The target, an acyl carrier protein from Streptomyces: MADAAASPLTPETVLAAVAESMNAEASAEFRLDTPIVVDSFALVWLQHLLEEKHDLVIDPQYADLQNFSTPQAIYDYIRAHHPDRTGTEAEPAPAAPREEFRATAH

The starting design, an antibody Fv: VH: QVQLVESGGGVVQPGRSLRLSCAASGFTFSDYFMHWVRQTTGKGLEWVAIITDSGRIKYYADSVKGRLTISRDNSKNTLYLQMNSLRVEDTALYYCARNRFVEGEPSFDLDIWGQGTMVTVSS VL: DIQMTQSPSTLSASVGDRVTITCRASQSVYSNLAWYQQKPGKAPNLLIYKASNLQSGVPSRFSGSGSGTEFTLTISSLQPDDFATYYCQQDFVLITFGQGTRVEIK

The site centres on a helical stretch of the target, where hydrophobic F41, L43, V44 and W45 lie between S40 and the polar Q47, H48 and E51. Around it are Y62 and the loop residues N23, V37, D39, D55, V57 and P60. Binder residues always carry VH or VL here and are numbered sequentially along each chain, while unprefixed residues belong to the target. The structures are computed, so every effect on binding is a prediction rather than a measurement. Each round is compared with the parent, the best design so far.

What happens when VH F108I puts a branched aliphatic side chain in place of a ring in CDR-H3?

Prediction: The substitution is predicted to diminish binding. The phenylalanine rests against S40, F41 and V44, whereas isoleucine misses V44, and VH I57 also loses contact with E51. The broad ring probably covers this part of the helix better. The parent stays.

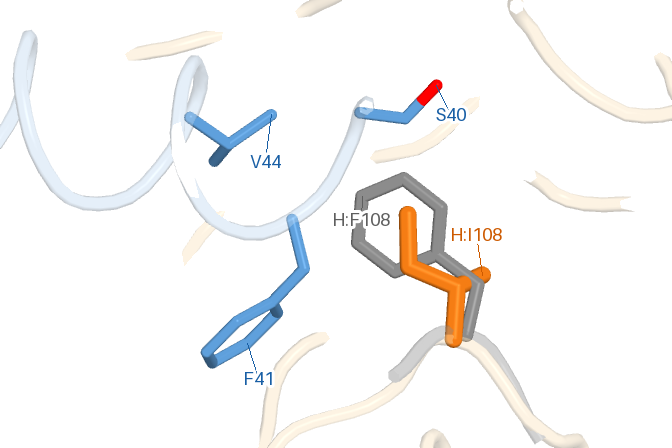
VH F108I beside S40, F41 and V44, with the old side chain gray, the new one orange and target residues blue. Here and below, any dashes link polar atoms that lie close in one sampled model; the text counts only contacts that most of the models share.

How does a polar amide fare in CDR-H2, with VH I57Q?

Prediction: Binding is expected to diminish. Isoleucine lies against Q47, H48 and E51, a reminder that polar residues also offer carbon surface for packing. The glutamine variant cannot be placed reliably, so its contacts offer no explanation.

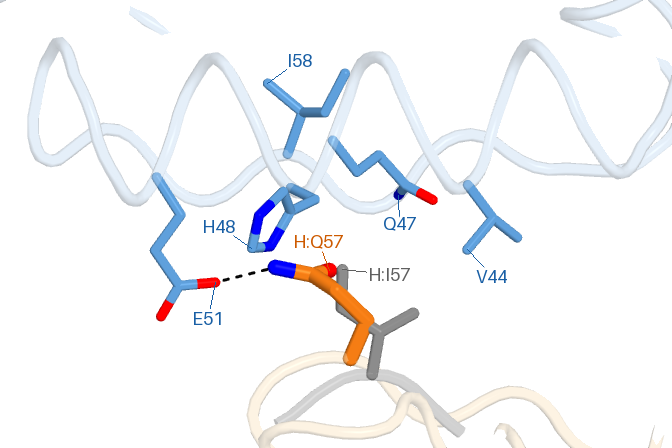
VH I57Q with Q47, H48 and E51 of the target.

What does removing a CDR-H3 side chain do, as in VH S107G?

Prediction: Modelled binding is essentially unchanged. Serine only grazes F41, and glycine does the same, suggesting that the hydroxyl contributes little. The parent keeps its serine.

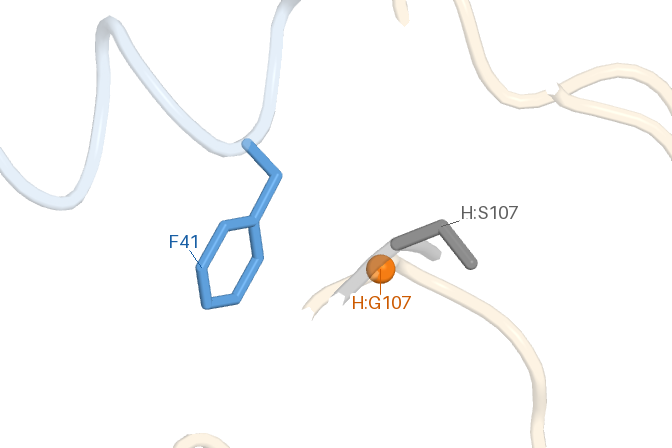
VH S107G next to the target's F41.

Over in CDR-L1, what follows from VL Y30S?

Prediction: This change is predicted to diminish binding. Tyrosine leans on V37, which the short serine may be unable to reach, but the variant's pose is too uncertain to confirm that. Tyrosine remains.

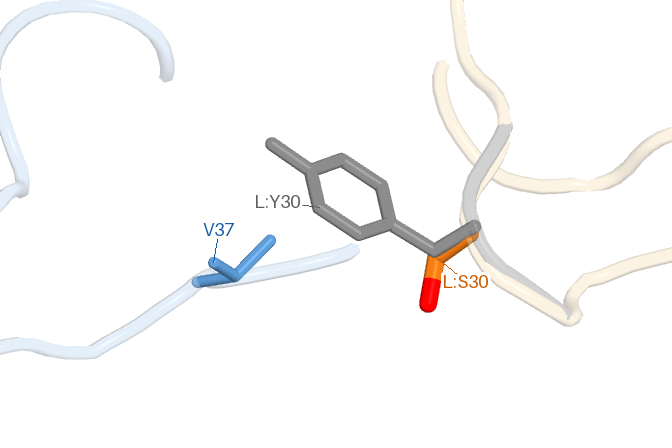
VL Y30S near V37, with the variant laid onto the parent's pose.

What if VH Y59W exchanges a phenol for an indole in CDR-H2?

Prediction: The exchange is predicted to boost binding. Tyrosine contacts V44, Q47 and Y62 and hydrogen-bonds to Q47. Tryptophan gives up V44 but keeps the rest, including a hydrogen bond to Q47, and extends to L43, P60 and Q61. Its larger ring system seems to bridge the helix and the segment around P60 while still offering a donor. This variant becomes the parent.

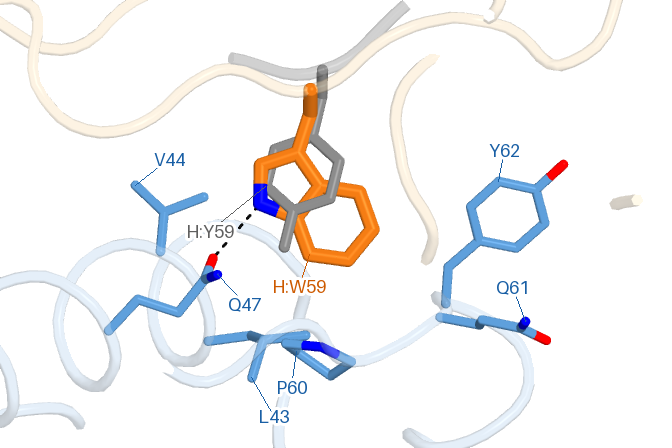
VH Y59W among L43, V44, Q47, P60, Q61 and Y62.

And how does a phenyl ring compare at that position, with VH W59F?

Prediction: Binding is predicted to diminish sharply. Phenylalanine meets V44, Q47 and Y62, but it loses L43, P60 and Q61, and its side chain cannot hydrogen-bond to Q47. Shorter reach and the missing donor may each contribute. Tryptophan stays.

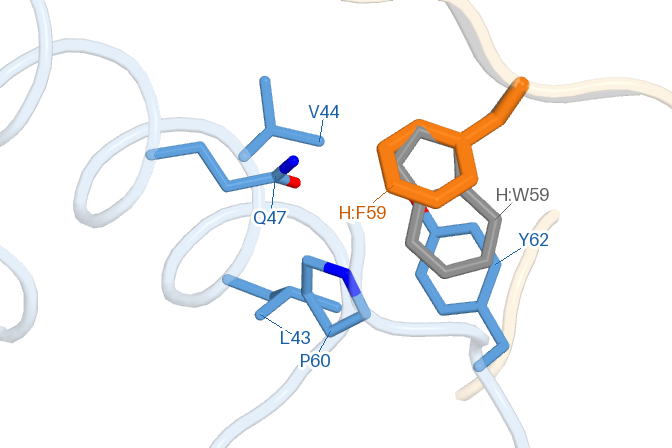
VH W59F with L43, V44, Q47, P60 and Y62, the parent laid onto the new pose.

What does an indole do in CDR-L3, through VL F92W?

Prediction: It greatly diminishes predicted binding. Like phenylalanine, tryptophan sits against V37 and D39 and hydrogen-bonds through its backbone to S40. Elsewhere, VH W59 loses its contact with Q61, but so small a difference hardly explains the size of the drop. The substitution is not kept.

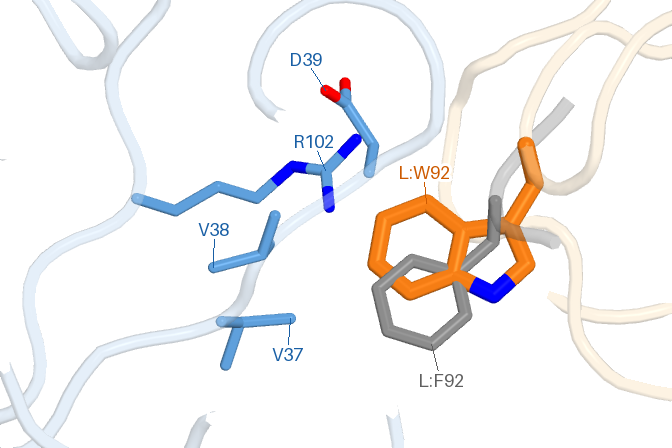
VL F92W alongside V37, V38, D39 and R102.

What comes of trading one small polar residue for another in CDR-L1, with VL N32T?

Prediction: The trade is expected to diminish binding. Asparagine hydrogen-bonds to D39, while threonine only brushes it, probably because its hydroxyl lies too near the backbone to reach. VH W59 gains contact with V44, which does not appear to compensate. Asparagine is retained.

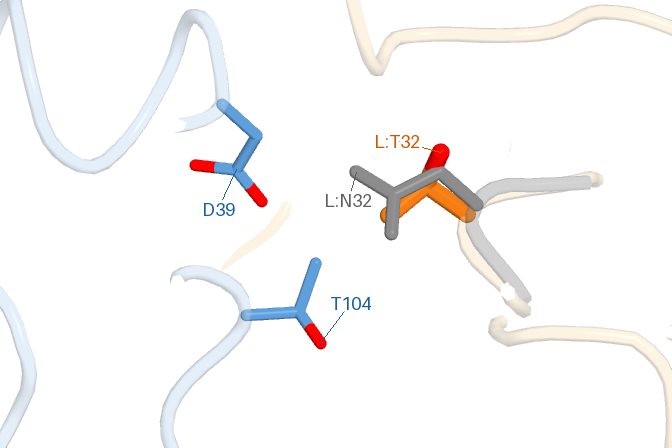
VL N32T with the target's D39 and T104.

How does the design respond when VH D53V replaces a CDR-H2 acid with a small hydrophobic residue?

Prediction: A boost in binding is predicted. Aspartate has no consistent contact with the target, and valine merely skims H48. The larger changes are nearby: VH F33 now meets H48 and VH S54 hydrogen-bonds to E51, while VH I57 leaves H48. The benefit looks indirect, perhaps because removing a negative charge lets the loop settle beside the acidic E51. The parent is now VH D53V+Y59W.

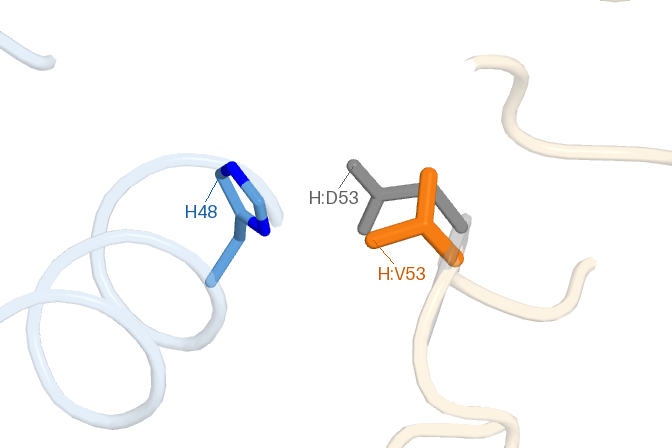
VH D53V near H48, with the previous parent laid onto the new pose.

In this background, what is the effect of restoring the CDR-H2 tyrosine with VH W59Y?

Prediction: The reversal is predicted to diminish binding strongly. In this parent, tryptophan contacts L43, P60 and Y62, whereas tyrosine lies against V44 and Q47. Each hydrogen-bonds to Q47, so the indole's advantage probably comes from the surface it covers. Tryptophan is kept.

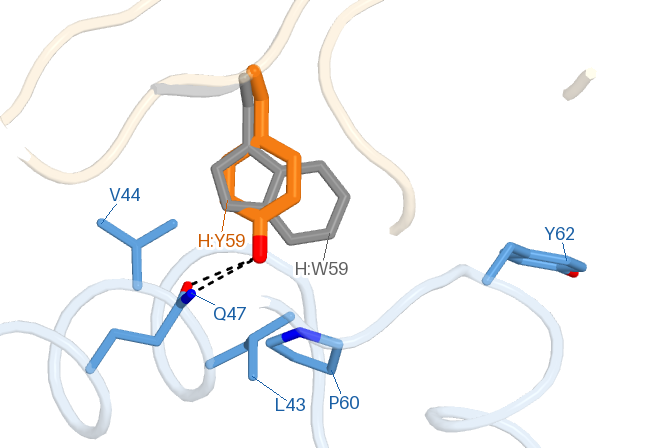
VH W59Y amid L43, V44, Q47, P60 and Y62.

What happens if VH S54D brings a carboxylate into CDR-H2?

Prediction: Computed binding diminishes. Serine's hydrogen bond to E51 disappears, aspartate makes only glancing contact with H48, and VH F33 loses H48. Repulsion from E51 is a plausible cause, and it would agree with the result of removing the neighbouring acid. Serine stays.

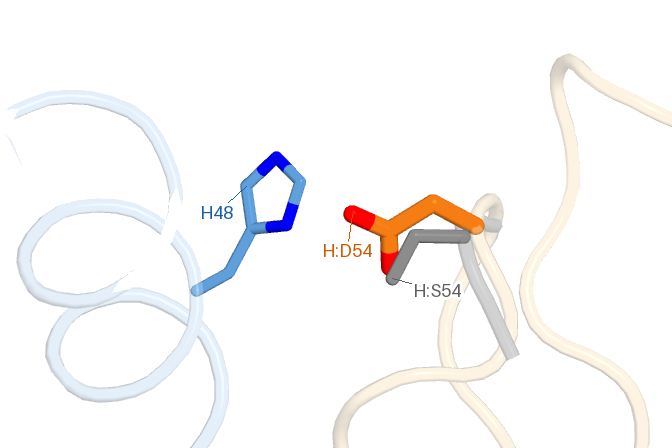
VH S54D near H48, with the parent laid onto the new pose.

Back in CDR-H3, how does a small polar side chain fare with VH F108T?

Prediction: Threonine is predicted to diminish binding. It holds on to F41 but gives up S40 and V44, and the backbone of VH G104 loses its hydrogen bond to N23. Isoleucine and threonine both miss V44, which supports the idea that this position needs the span of the ring. The parent stands.

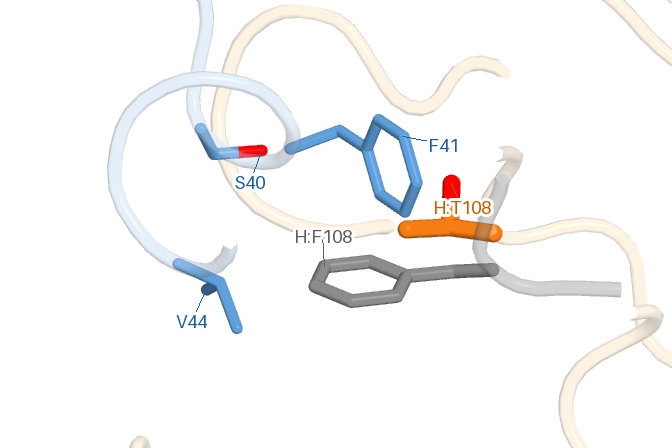
VH F108T facing S40, F41 and V44.

What about the same exchange in CDR-L3, VL F92T?

Prediction: Here too, binding is expected to diminish. Backbone hydrogen bonding to S40 survives, but the packing against V37 and D39 goes, and VL V93 loses Y62. A new contact between VH P106 and W45 seems too little to replace what the ring supplies. Phenylalanine remains.

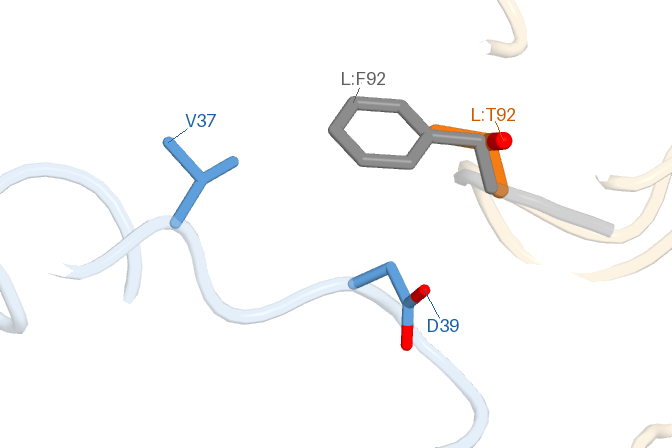
VL F92T beside V37 and D39.

What does a large aromatic side chain do in CDR-H3, with VH S107Y?

Prediction: Predicted binding holds about level. For all its size, tyrosine has only the marginal contact with F41 that serine has. Since glycine is also neutral, this side chain probably plays little part in the interface. The substitution is not carried forward.

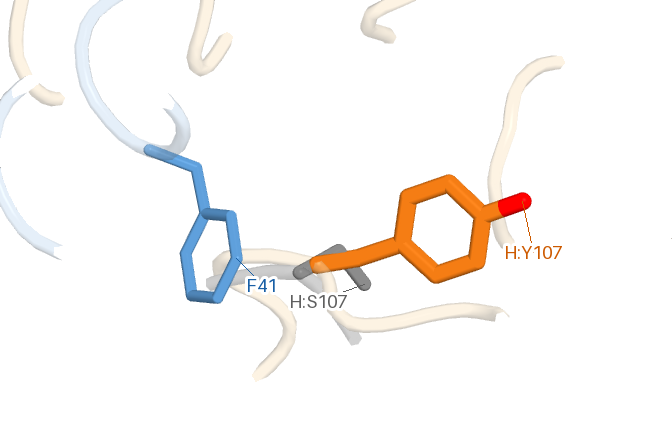
VH S107Y and the target's F41.

How does an extra carbon in CDR-L3 register, with VL V93I?

Prediction: It is predicted to leave binding much as it is. Valine and isoleucine each rest against Y62, and the added carbon finds no new partner. The parent keeps valine.

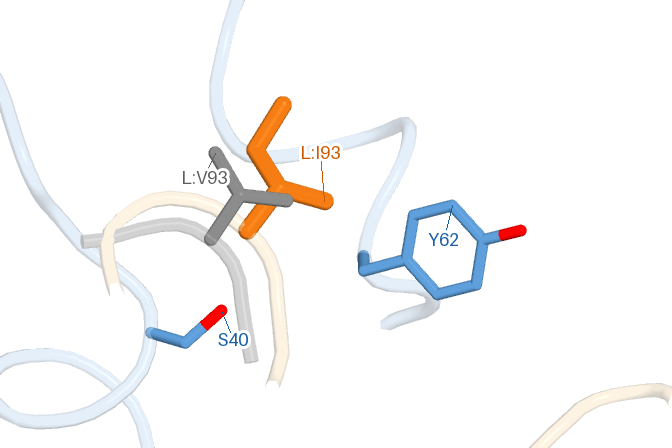
VL V93I with S40 and Y62.

What follows when VH W59V puts a short branched side chain in CDR-H2?

Prediction: Binding is predicted to diminish. The indole's contacts with L43, P60 and Y62 and its hydrogen bond to Q47 give way to light touches on V44 and Y62, and the pose shifts. VH R56 moves its salt bridge from E51 to E52, VH I57 regains H48 as VH F33 loses it, and VH S54 no longer bonds to E51. This rearrangement might explain why the loss is milder than with phenylalanine or tyrosine, though the contacts do not settle it. Tryptophan stays.

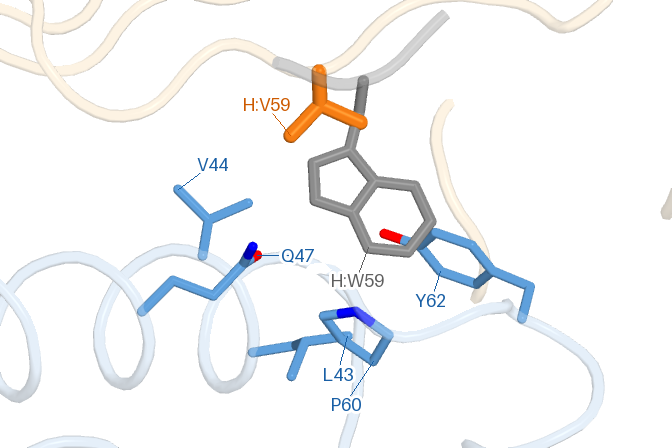
VH W59V among L43, V44, Q47, P60 and Y62.

What does VL Y30W, a larger ring system in CDR-L1, bring?

Prediction: No appreciable change in binding is expected. In this parent, tyrosine scarcely reaches V37, and tryptophan makes no lasting contact. The position seems peripheral, although the earlier serine result cautions against assuming that any residue will do. Tyrosine is retained.

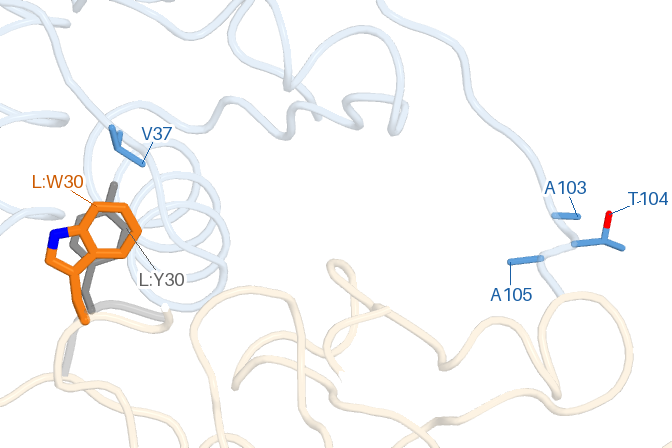
VL Y30W with V37, A103, T104 and A105.

And what happens when VL F92Y adds a hydroxyl to the CDR-L3 ring?

Prediction: The addition is predicted to diminish binding. Tyrosine preserves the contacts with V37 and D39 and the backbone-to-backbone bond with S40, but the rest of its hydrogen bonding to S40 is lost, and VH W59 loses P60. The hydroxyl may nudge the loop out of a close fit. The parent is unchanged.

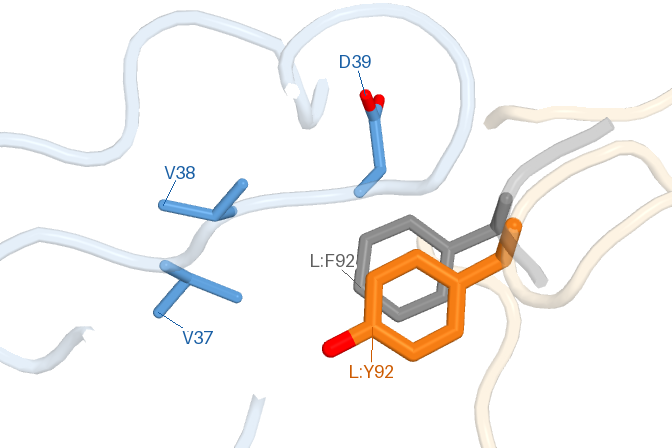
VL F92Y beside V37, V38 and D39.

The best design overall is VH D53V+Y59W: VH: QVQLVESGGGVVQPGRSLRLSCAASGFTFSDYFMHWVRQTTGKGLEWVAIITVSGRIKWYADSVKGRLTISRDNSKNTLYLQMNSLRVEDTALYYCARNRFVEGEPSFDLDIWGQGTMVTVSS VL: DIQMTQSPSTLSASVGDRVTITCRASQSVYSNLAWYQQKPGKAPNLLIYKASNLQSGVPSRFSGSGSGTEFTLTISSLQPDDFATYYCQQDFVLITFGQGTRVEIK

It is predicted to bind far better than the starting design, and its interface is modelled with moderate confidence.

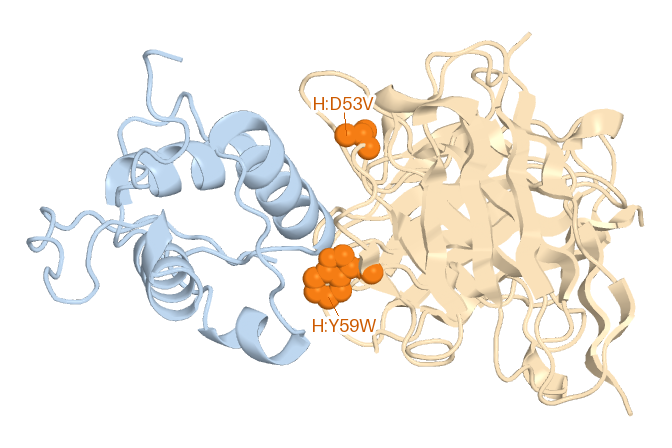
The whole final complex, with the target pale blue, the binder pale orange and the side chains of VH D53V+Y59W as orange spheres.

What, then, does this target want from a binder? The predictions favor aromatic side chains of particular shapes: tryptophan at VH 59 to span L43, P60 and Y62 while bonding to Q47, phenylalanine at VH 108 across S40, F41 and V44, and phenylalanine at VL 92 against V37 and D39, with its backbone bonded to S40. VH F33 also covers the helix, though no round tests it. Around these, they favor asparagine at VL 32 for D39, serine at VH 54 for E51, isoleucine over glutamine at VH 57, and valine over aspartate at VH 53.

They disfavor aspartate at VH 53 or VH 54, smaller side chains at VH 59 and VH 108, serine at VL 30, and any of the larger, smaller or more polar replacements tried at VL 92. The substitutions tried at VH 107 and VL 93, like the aromatic swap at VL 30, are tolerated but bring no predicted gain.